Client: The target is a DUF3892 domain-containing protein from Pseudomonadota, and the binder is a 120-residue nanobody.

Target sequence: MLFRHQSNRRLLVTTQNVQISCINKTQRQSAHERISHVGGLNPDGSRWKMPLDRAIQGTLEGKWKFYVSVNGKSVWVIVAKSAHGYPYLKTENDGEQPNNLLSLAECP

Starting binder: EVQLLESGGGLVQPGGSLRLSCAASGFTQNSYRDSWVRQAPGKGPEWVSAIYRIGLSTDYADSVKGRFTISRDNSKNTLYLQMNSLRAEDTAVYYCAKEVYSGGQFLDYRGQGTLVTVSS

Computed backbone of the complex, before any changes:
Amino acid sequence: MLFRHQSNRRLLVTTQNVQISCINKTQRQSAHERISHVGGLNPDGSRWKMPLDRAIQGTLEGKWKFYVSVNGKSVWVIVAKSAHGYPYLKTENDGEQPNNLLSLAECP
Amino acid sequence: EVQLLESGGGLVQPGGSLRLSCAASGFTQNSYRDSWVRQAPGKGPEWVSAIYRIGLSTDYADSVKGRFTISRDNSKNTLYLQMNSLRAEDTAVYYCAKEVYSGGQFLDYRGQGTLVTVSS
Repeated sequence: MLFRHQSNRRLLVTTQNVQISCINKTQRQSAHERISHVGGLNPDGSRWKMPLDRAIQGTLEGKWKFYVSVNGKSVWVIVAKSAHGYPYLKTENDGEQPNNLLSLAECP
Repeated sequence: EVQLLESGGGLVQPGGSLRLSCAASGFTQNSYRDSWVRQAPGKGPEWVSAIYRIGLSTDYADSVKGRFTISRDNSKNTLYLQMNSLRAEDTAVYYCAKEVYSGGQFLDYRGQGTLVTVSS
């Protein structure tokens, strides 16, 4: 059972636009299941990385809004569902498969 | 058995300084956002400051900008609030809060607080 402290949310909290610049991959056959982690660089040069499920849940809750750079243009990352109902991340301009994310470098 | 323990509160004169600490233990996941929230006597809670693990590193309520500084020491699992140029209206119980991801959901934890009294 998860406990959630319910606090007043009228305070100034902004959703962060965060670039994903790297991923880690699994050995799964299905492209939409092949991403295990997403990551990138913070403005101060430090690196971040998180498991995909955390990235998805935070996107759904508005904690961050991810984007990637594709051919020099920023493209938003959204949550999609596979044919089997599993959530995954892809860019808005992708088809069903998350090809723009899959083209990123491996996170260290 | 997660715990958040605030310390560093006390009585201070206007214009003075205090440094609050929040020691975290029992957490197995890094938080997305660590925060300070305060509650003055007879008033509702007021968010003070936050520090984020990704993206923008810090944010502050307008009432404390330029006077308060949030920071974190990950090696000690400790969150700090440096409070300078204190005013009577800063009198409150100060709580630290931590948002972590566990079991497919983000969970909010809050400590019991430390009292700051700013008085002549």

What is the site like?

Consultant: It has a hydrophobic patch, made of target strand residues Val18, Trp48, Met50 and Trp64, and a more polar region, made of helical Asp53, Arg54, Gln57, Gly58 and Glu61 with loop residue Lys63. The binder's CDR2 loop covers the patch, CDR3 meets the polar region, and CDR1 rests against target Lys63 and Trp64. Numbering is sequential along each chain and follows no antibody scheme. Every structure and outcome here comes from computational prediction, not measurement. Each variant makes its swaps in the incumbent, the best binder so far, and is judged against it.

Client: Tell me whether Gly55→Tyr with Phe106→Gln affects binding.

Consultant: It seems to: predicted binding weakens, so the start remains the incumbent. Gly55 in CDR2 makes a backbone hydrogen bond to target Asn42, while Phe106 in CDR3 lies against target Gln57, Gly58, Glu61, Lys63 and Trp64. The variant has no reliable pose. Crowding by tyrosine or loss of the phenylalanine ring could each be responsible.

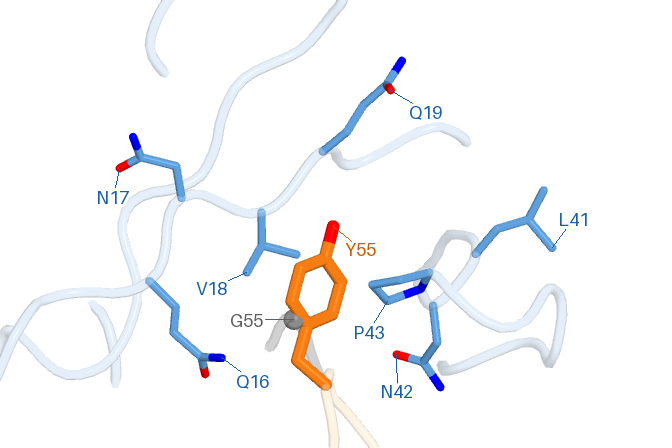
Gly55→Tyr near target Val18, Asn42 and Pro43, with the old side chain gray, the new one orange and target residues blue. Each close-up shows one of several predicted models, with close polar atoms joined by dashes; the description keeps to bonds found in a majority of the models.

Client: Is Leu56→Asn with Gly104→Leu an upgrade or a downgrade?

Consultant: A predicted downgrade. Leu56 in CDR2 has no consistent target contact, and Gly104 in CDR3 only grazes target Gln57. The variant cannot be placed with confidence, and these contacts explain little, though replacing glycine may restrict the loop's shape.

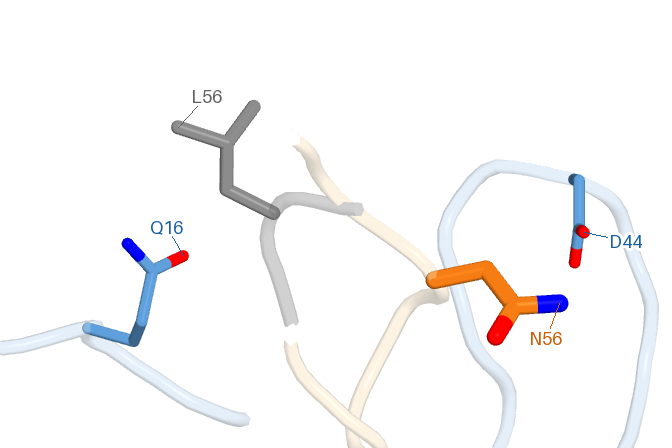
Leu56→Asn, laid onto the earlier pose, near target Gln16 and Asp44.

Client: Consider Ser31→Ala with Tyr32→Leu. Does that raise, lower or preserve binding?

Consultant: It lowers predicted binding. In CDR1, Ser31 has no lasting contact, but Tyr32 rests on target Lys63 and Trp64 and hydrogen-bonds to the Lys63 backbone. Losing that ring is the likelier cause, although the swaps come together and the new pose is uncertain.

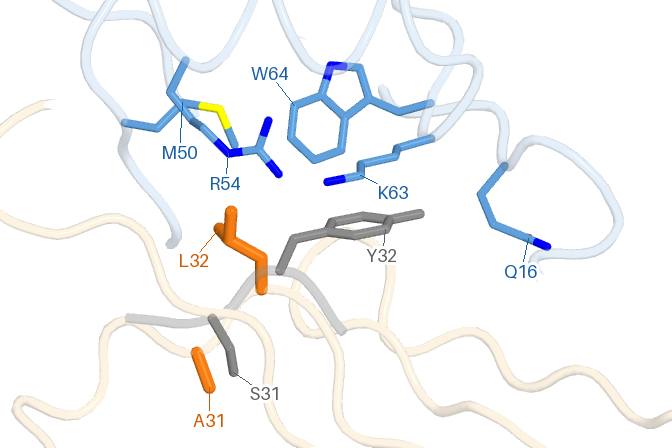
Tyr32→Leu and Ser31→Ala near target Arg54, Lys63 and Trp64.

Client: My colleague thinks Ile54→Glu with Gln105→Ile binds more poorly than the incumbent. Is that true?

Consultant: Yes, according to the prediction. Ile54 in CDR2 sits on the target's hydrophobic patch, whereas Gln105 in CDR3 has no regular partner. No dependable pose emerges. Burying a charge among nonpolar side chains is usually costly, so I suspect the glutamate, without excluding the other swap.

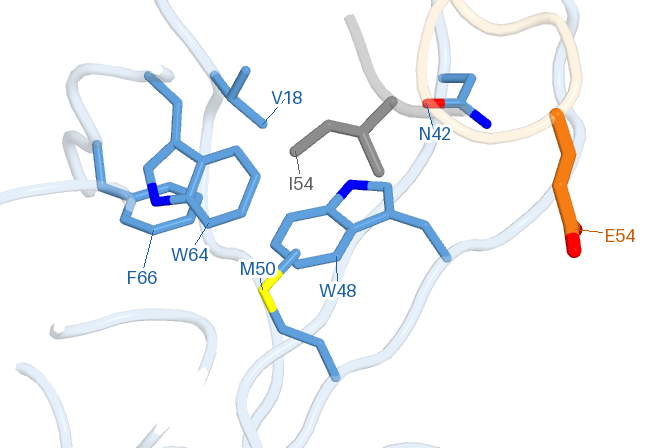
Ile54→Glu, laid onto the earlier pose, among target Val18, Trp48, Met50 and Trp64.

Client: Does Asp59→Thr affect binding?

Consultant: Apparently so: modelled binding weakens. Asp59 in CDR2 just brushes target Leu12 and Thr14, and the variant's placement is unresolved. Such light contacts don't explain the loss.

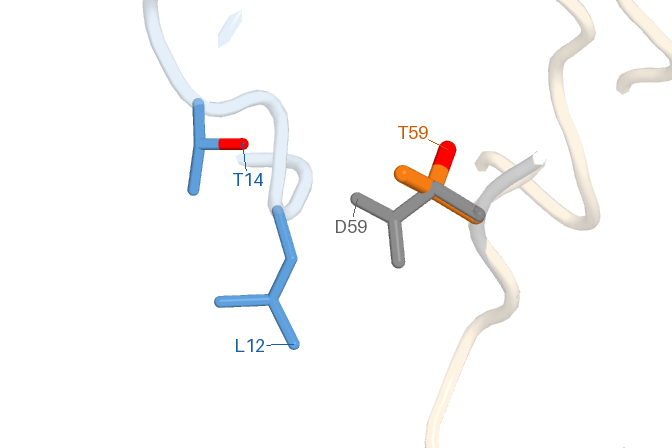
Asp59→Thr, overlaid on the earlier pose, beside target Leu12 and Thr14.

Client: Is Arg33→Leu a step up or down?

Consultant: A step down in predicted binding. Arg33 in CDR1 leans on target Val13, while the leucine variant has no trustworthy pose. Leucine might seem a natural partner for valine, but this position may prefer a polar or charged side chain.

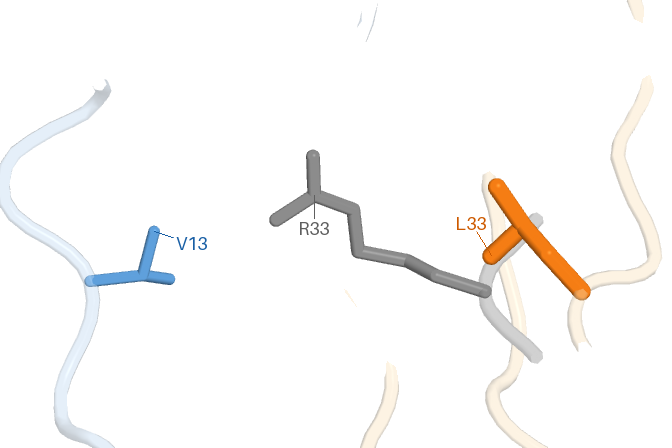
Arg33→Leu beside target Val13.

Client: Take Arg33→Glu with Leu56→Ser. Is binding raised, lowered or preserved?

Consultant: Roughly preserved in the prediction, so the incumbent stays. Glu33 trades the contact with target Val13 for salt bridges to target Arg9, Arg54 and Lys63, and Ser56 skims target Asn42. The pose shifts: binder Trp47 gains target Arg9, and binder Tyr32 leaves target Lys63 and Trp64 for Met50 and Pro51. The gains and losses may cancel.

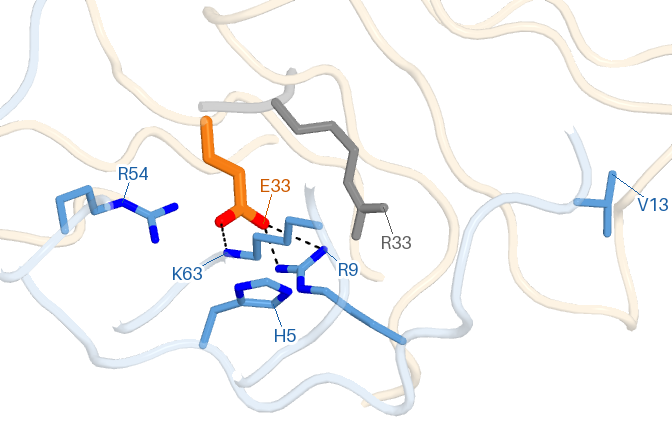
Arg33→Glu with target Arg9, Val13, Arg54 and Lys63.

Client: My colleague expects Arg53→Ser to bind more poorly than the incumbent. Do you agree?

Consultant: No, it is predicted to bind more strongly and becomes the incumbent. Arg53 in CDR2 makes a backbone hydrogen bond to target Asn42, whereas Ser53 only grazes target Arg54. Binder Arg33 also loses target Val13. Those contacts don't account for a gain, but removing a bulky positive side chain near a target arginine may relieve crowding or repulsion.

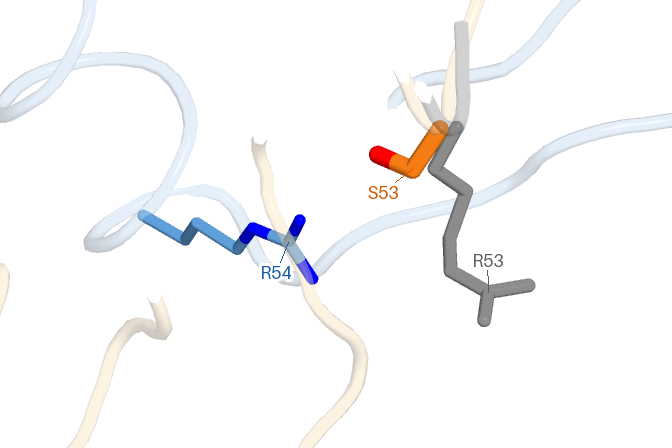
Arg53→Ser beside target Arg54.

Client: With Ser53 carried forward, tell me whether Tyr32→Pro affects binding.

Consultant: It seems to: predicted binding weakens greatly, and no clear pose remains. Proline lacks the aromatic ring that meets target Lys63 and Trp64 and the hydroxyl that reaches the Lys63 backbone. It may also distort CDR1.

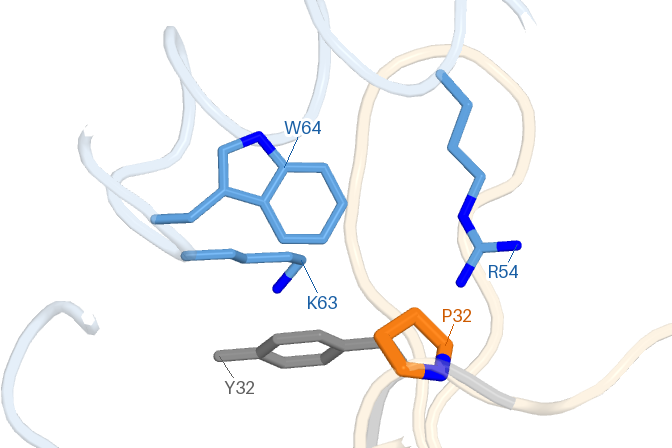
Tyr32→Pro, laid onto the earlier pose, near target Lys63 and Trp64.

Client: And Tyr32→Val, upgrade or downgrade?

Consultant: A large predicted downgrade, again without a reliable pose. Valine is hydrophobic but short, and probably cannot span target Lys63 and Trp64 as tyrosine does. That suggests the loss at this position goes beyond proline's backbone constraint.

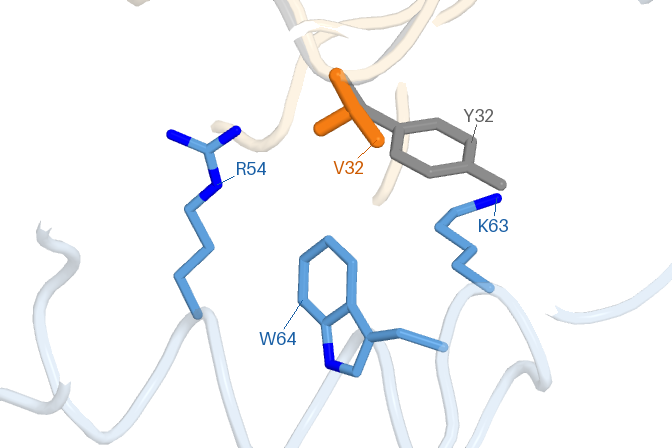
Tyr32→Val, overlaid on the earlier pose, near target Lys63 and Trp64.

Client: Consider Ser35→Ala. Does it raise, lower or preserve binding?

Consultant: It lowers computed binding. Ser35 in CDR1 has no stable target contact, and alanine makes only a glancing one with target Leu11. The interface offers no clear explanation, though the hydroxyl might support the binder's own structure.

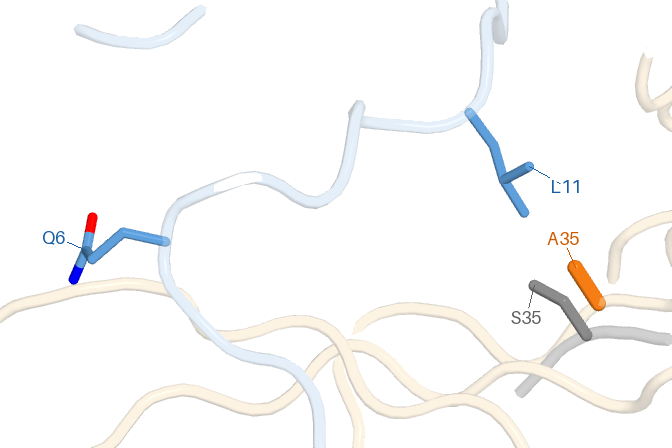
Ser35→Ala near target Gln6 and Leu11.

Client: Does Asn30→Asp with Ser57→Leu bind more poorly, as my colleague suspects?

Consultant: Yes, far more poorly in the prediction. Asn30 in CDR1 lightly touches target Arg54, and Ser57 in CDR2 hydrogen-bonds to target Gln16. The variant's pose is uncertain, but leucine's side chain cannot form a hydrogen bond, which may contribute. Neither swap is tested alone.

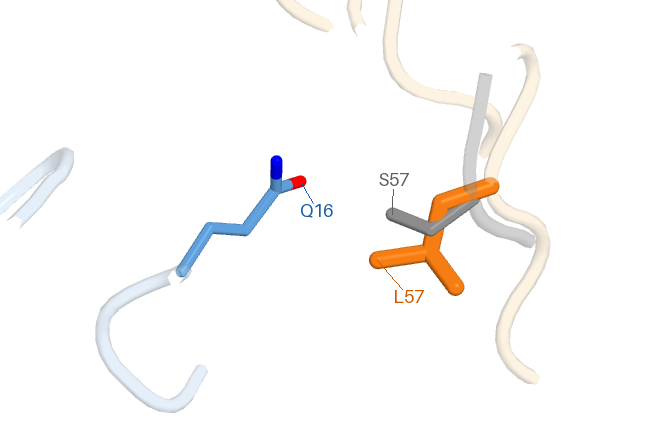
Ser57→Leu, laid onto the earlier pose, beside target Gln16.

Client: Does Asn30→Asp with Tyr32→Phe change binding?

Consultant: It appears to: predicted binding weakens. Asp30 brushes target Arg54 just as asparagine does. Phe32 stays against target Lys63 and Trp64 but loses the hydrogen bond, and either swap could carry the cost. The drop is smaller than with valine or proline, which suggests the ring itself is useful.

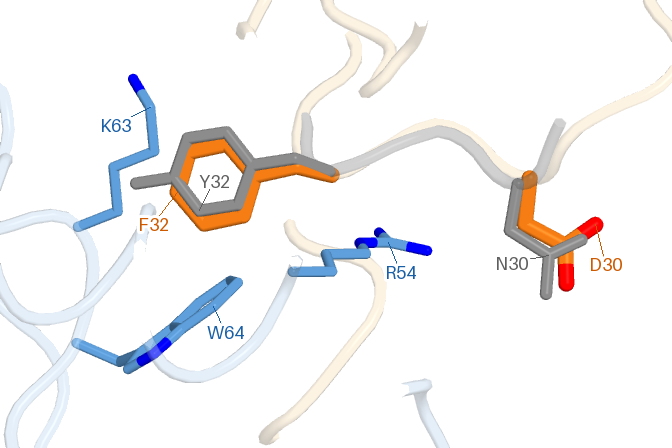
Tyr32→Phe and Asn30→Asp with target Arg54, Lys63 and Trp64.

Client: Would you call Ile54→Thr an upgrade or a downgrade?

Consultant: A steep downgrade, as modelled. In this incumbent, Ile54 covers target Val18, Trp48, Met50 and Trp64 and makes a backbone hydrogen bond to target Gln16. The threonine variant finds no convincing pose. Its hydroxyl probably suits that greasy surface poorly.

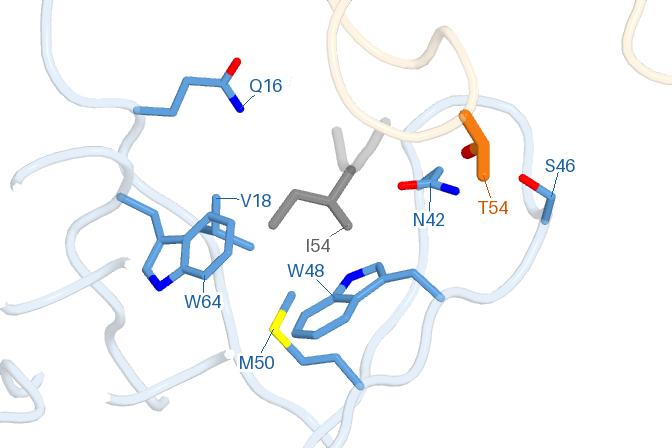
Ile54→Thr, overlaid on the earlier pose, among target Val18, Trp48, Met50 and Trp64.

Client: What about Phe106→Tyr: does binding rise, fall or hold?

Consultant: It is predicted to fall sharply. Phe106 nestles between target Gln57, Gly58, Glu61, Lys63 and Trp64. With no dependable pose for the variant, I can only infer that the added hydroxyl lacks room or a bonding partner there.

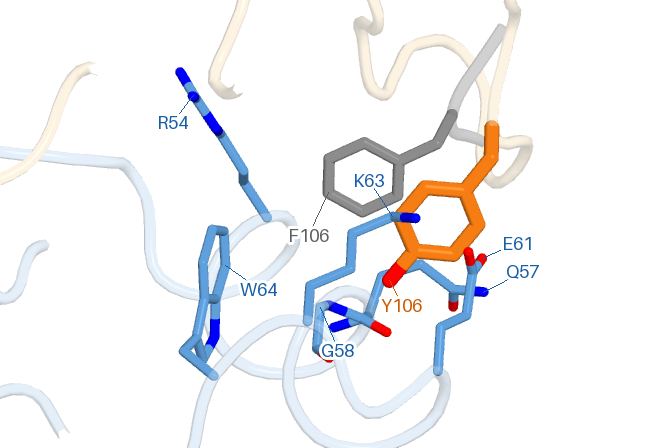
Phe106→Tyr, laid onto the earlier pose, among target Gln57, Gly58, Glu61, Lys63 and Trp64.

Client: My colleague thinks Tyr32→Pro with Leu56→Gly binds less well than the incumbent. What is your opinion?

Consultant: The prediction agrees, by a wide margin. The swaps remove Tyr32 from target Lys63 and Trp64, and also Leu56, which in this incumbent lies against target Asn42 and Asp44. The new pose is unresolved. Tyr32→Pro alone already gives a large drop, so glycine's share is unknown.

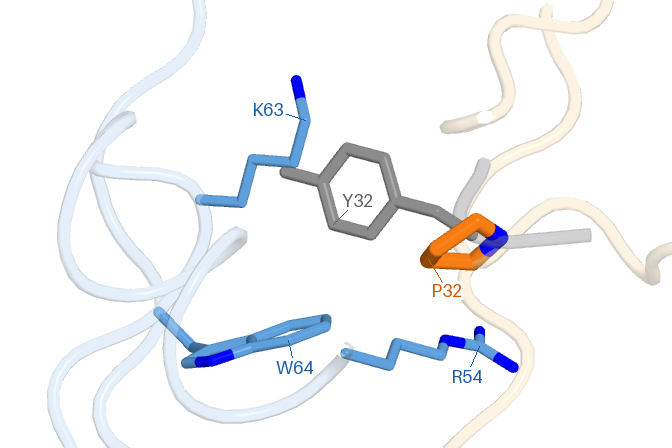
Tyr32→Pro, overlaid on the earlier pose, near target Arg54, Lys63 and Trp64.

Client: Tell me whether Gln29→Leu with Ile54→Pro affects binding.

Consultant: It seems to: predicted binding improves greatly, and this variant becomes the incumbent. Pro54 keeps isoleucine's contacts with target Val18, Trp48, Met50 and Trp64, but not the backbone hydrogen bond to target Gln16. In CDR1, Leu29 grazes target Arg54, where glutamine has no steady contact. Binder Asn30 gains a backbone hydrogen bond to that arginine, while binder Tyr32 loses its bond to target Lys63. Proline may stiffen CDR2 in a suitable shape, or leucine may reposition CDR1, but neither can take the credit alone.

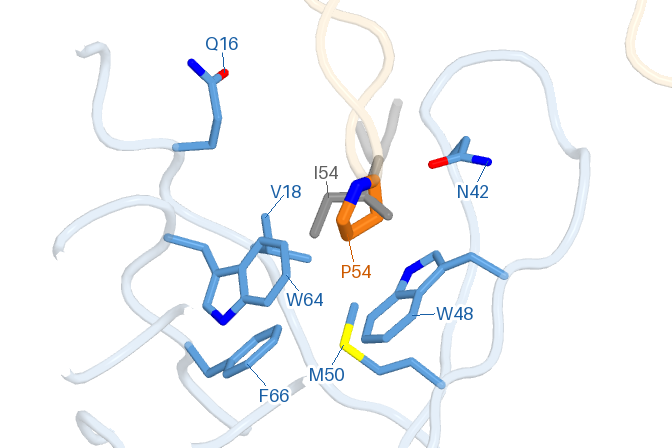
Ile54→Pro among target Gln16, Val18, Trp48, Met50 and Trp64.

Client: Which design is best overall?

Consultant: That one, carrying Gln29→Leu, Arg53→Ser and Ile54→Pro. Its predicted binding is far better than the start's, and its modelled interface is moderately confident.

Final binder: EVQLLESGGGLVQPGGSLRLSCAASGFTLNSYRDSWVRQAPGKGPEWVSAIYSPGLSTDYADSVKGRFTISRDNSKNTLYLQMNSLRAEDTAVYYCAKEVYSGGQFLDYRGQGTLVTVSS

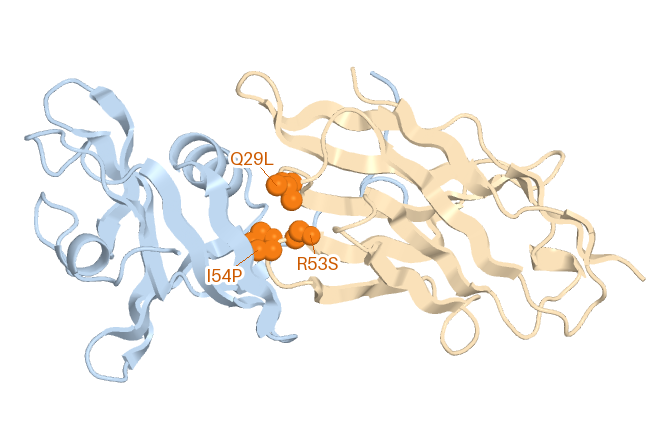
The whole final complex, with the target pale blue, the binder pale orange and side chains that differ from the start as orange spheres.

Client: What does this target want from a binder?

Consultant: The predictions favor a nonpolar residue at binder position 54 on the target's hydrophobic patch: isoleucine or, best when paired with Leu29, proline. They favor phenylalanine at binder 106, between the target's helix and Trp64, and tyrosine at binder 32 against target Lys63 and Trp64, where the ring appears more important than the hydrogen bond. At binder 53, near target Arg54, small neutral serine is preferred to arginine.

Around these, the best design keeps hydrogen bonds from binder Gly55 to target Asn42, from binder Ser57 to target Gln16, and from the CDR1 backbone to target Arg54. Binder Glu99 forms a salt bridge with target Lys63, though it also lies near like-charged target Glu61, and binder Tyr101 hydrogen-bonds to target Asp53. No variant tests those two binder positions.

The predictions argue against polar side chains at binder 54, a hydroxyl on the ring at 106, and nonaromatic residues at 32. They also favor keeping binder Ser35 and Asp59 despite their scant contacts, and avoiding leucine at 33. Extra salt bridges need not improve predicted binding when existing packing is lost along the way.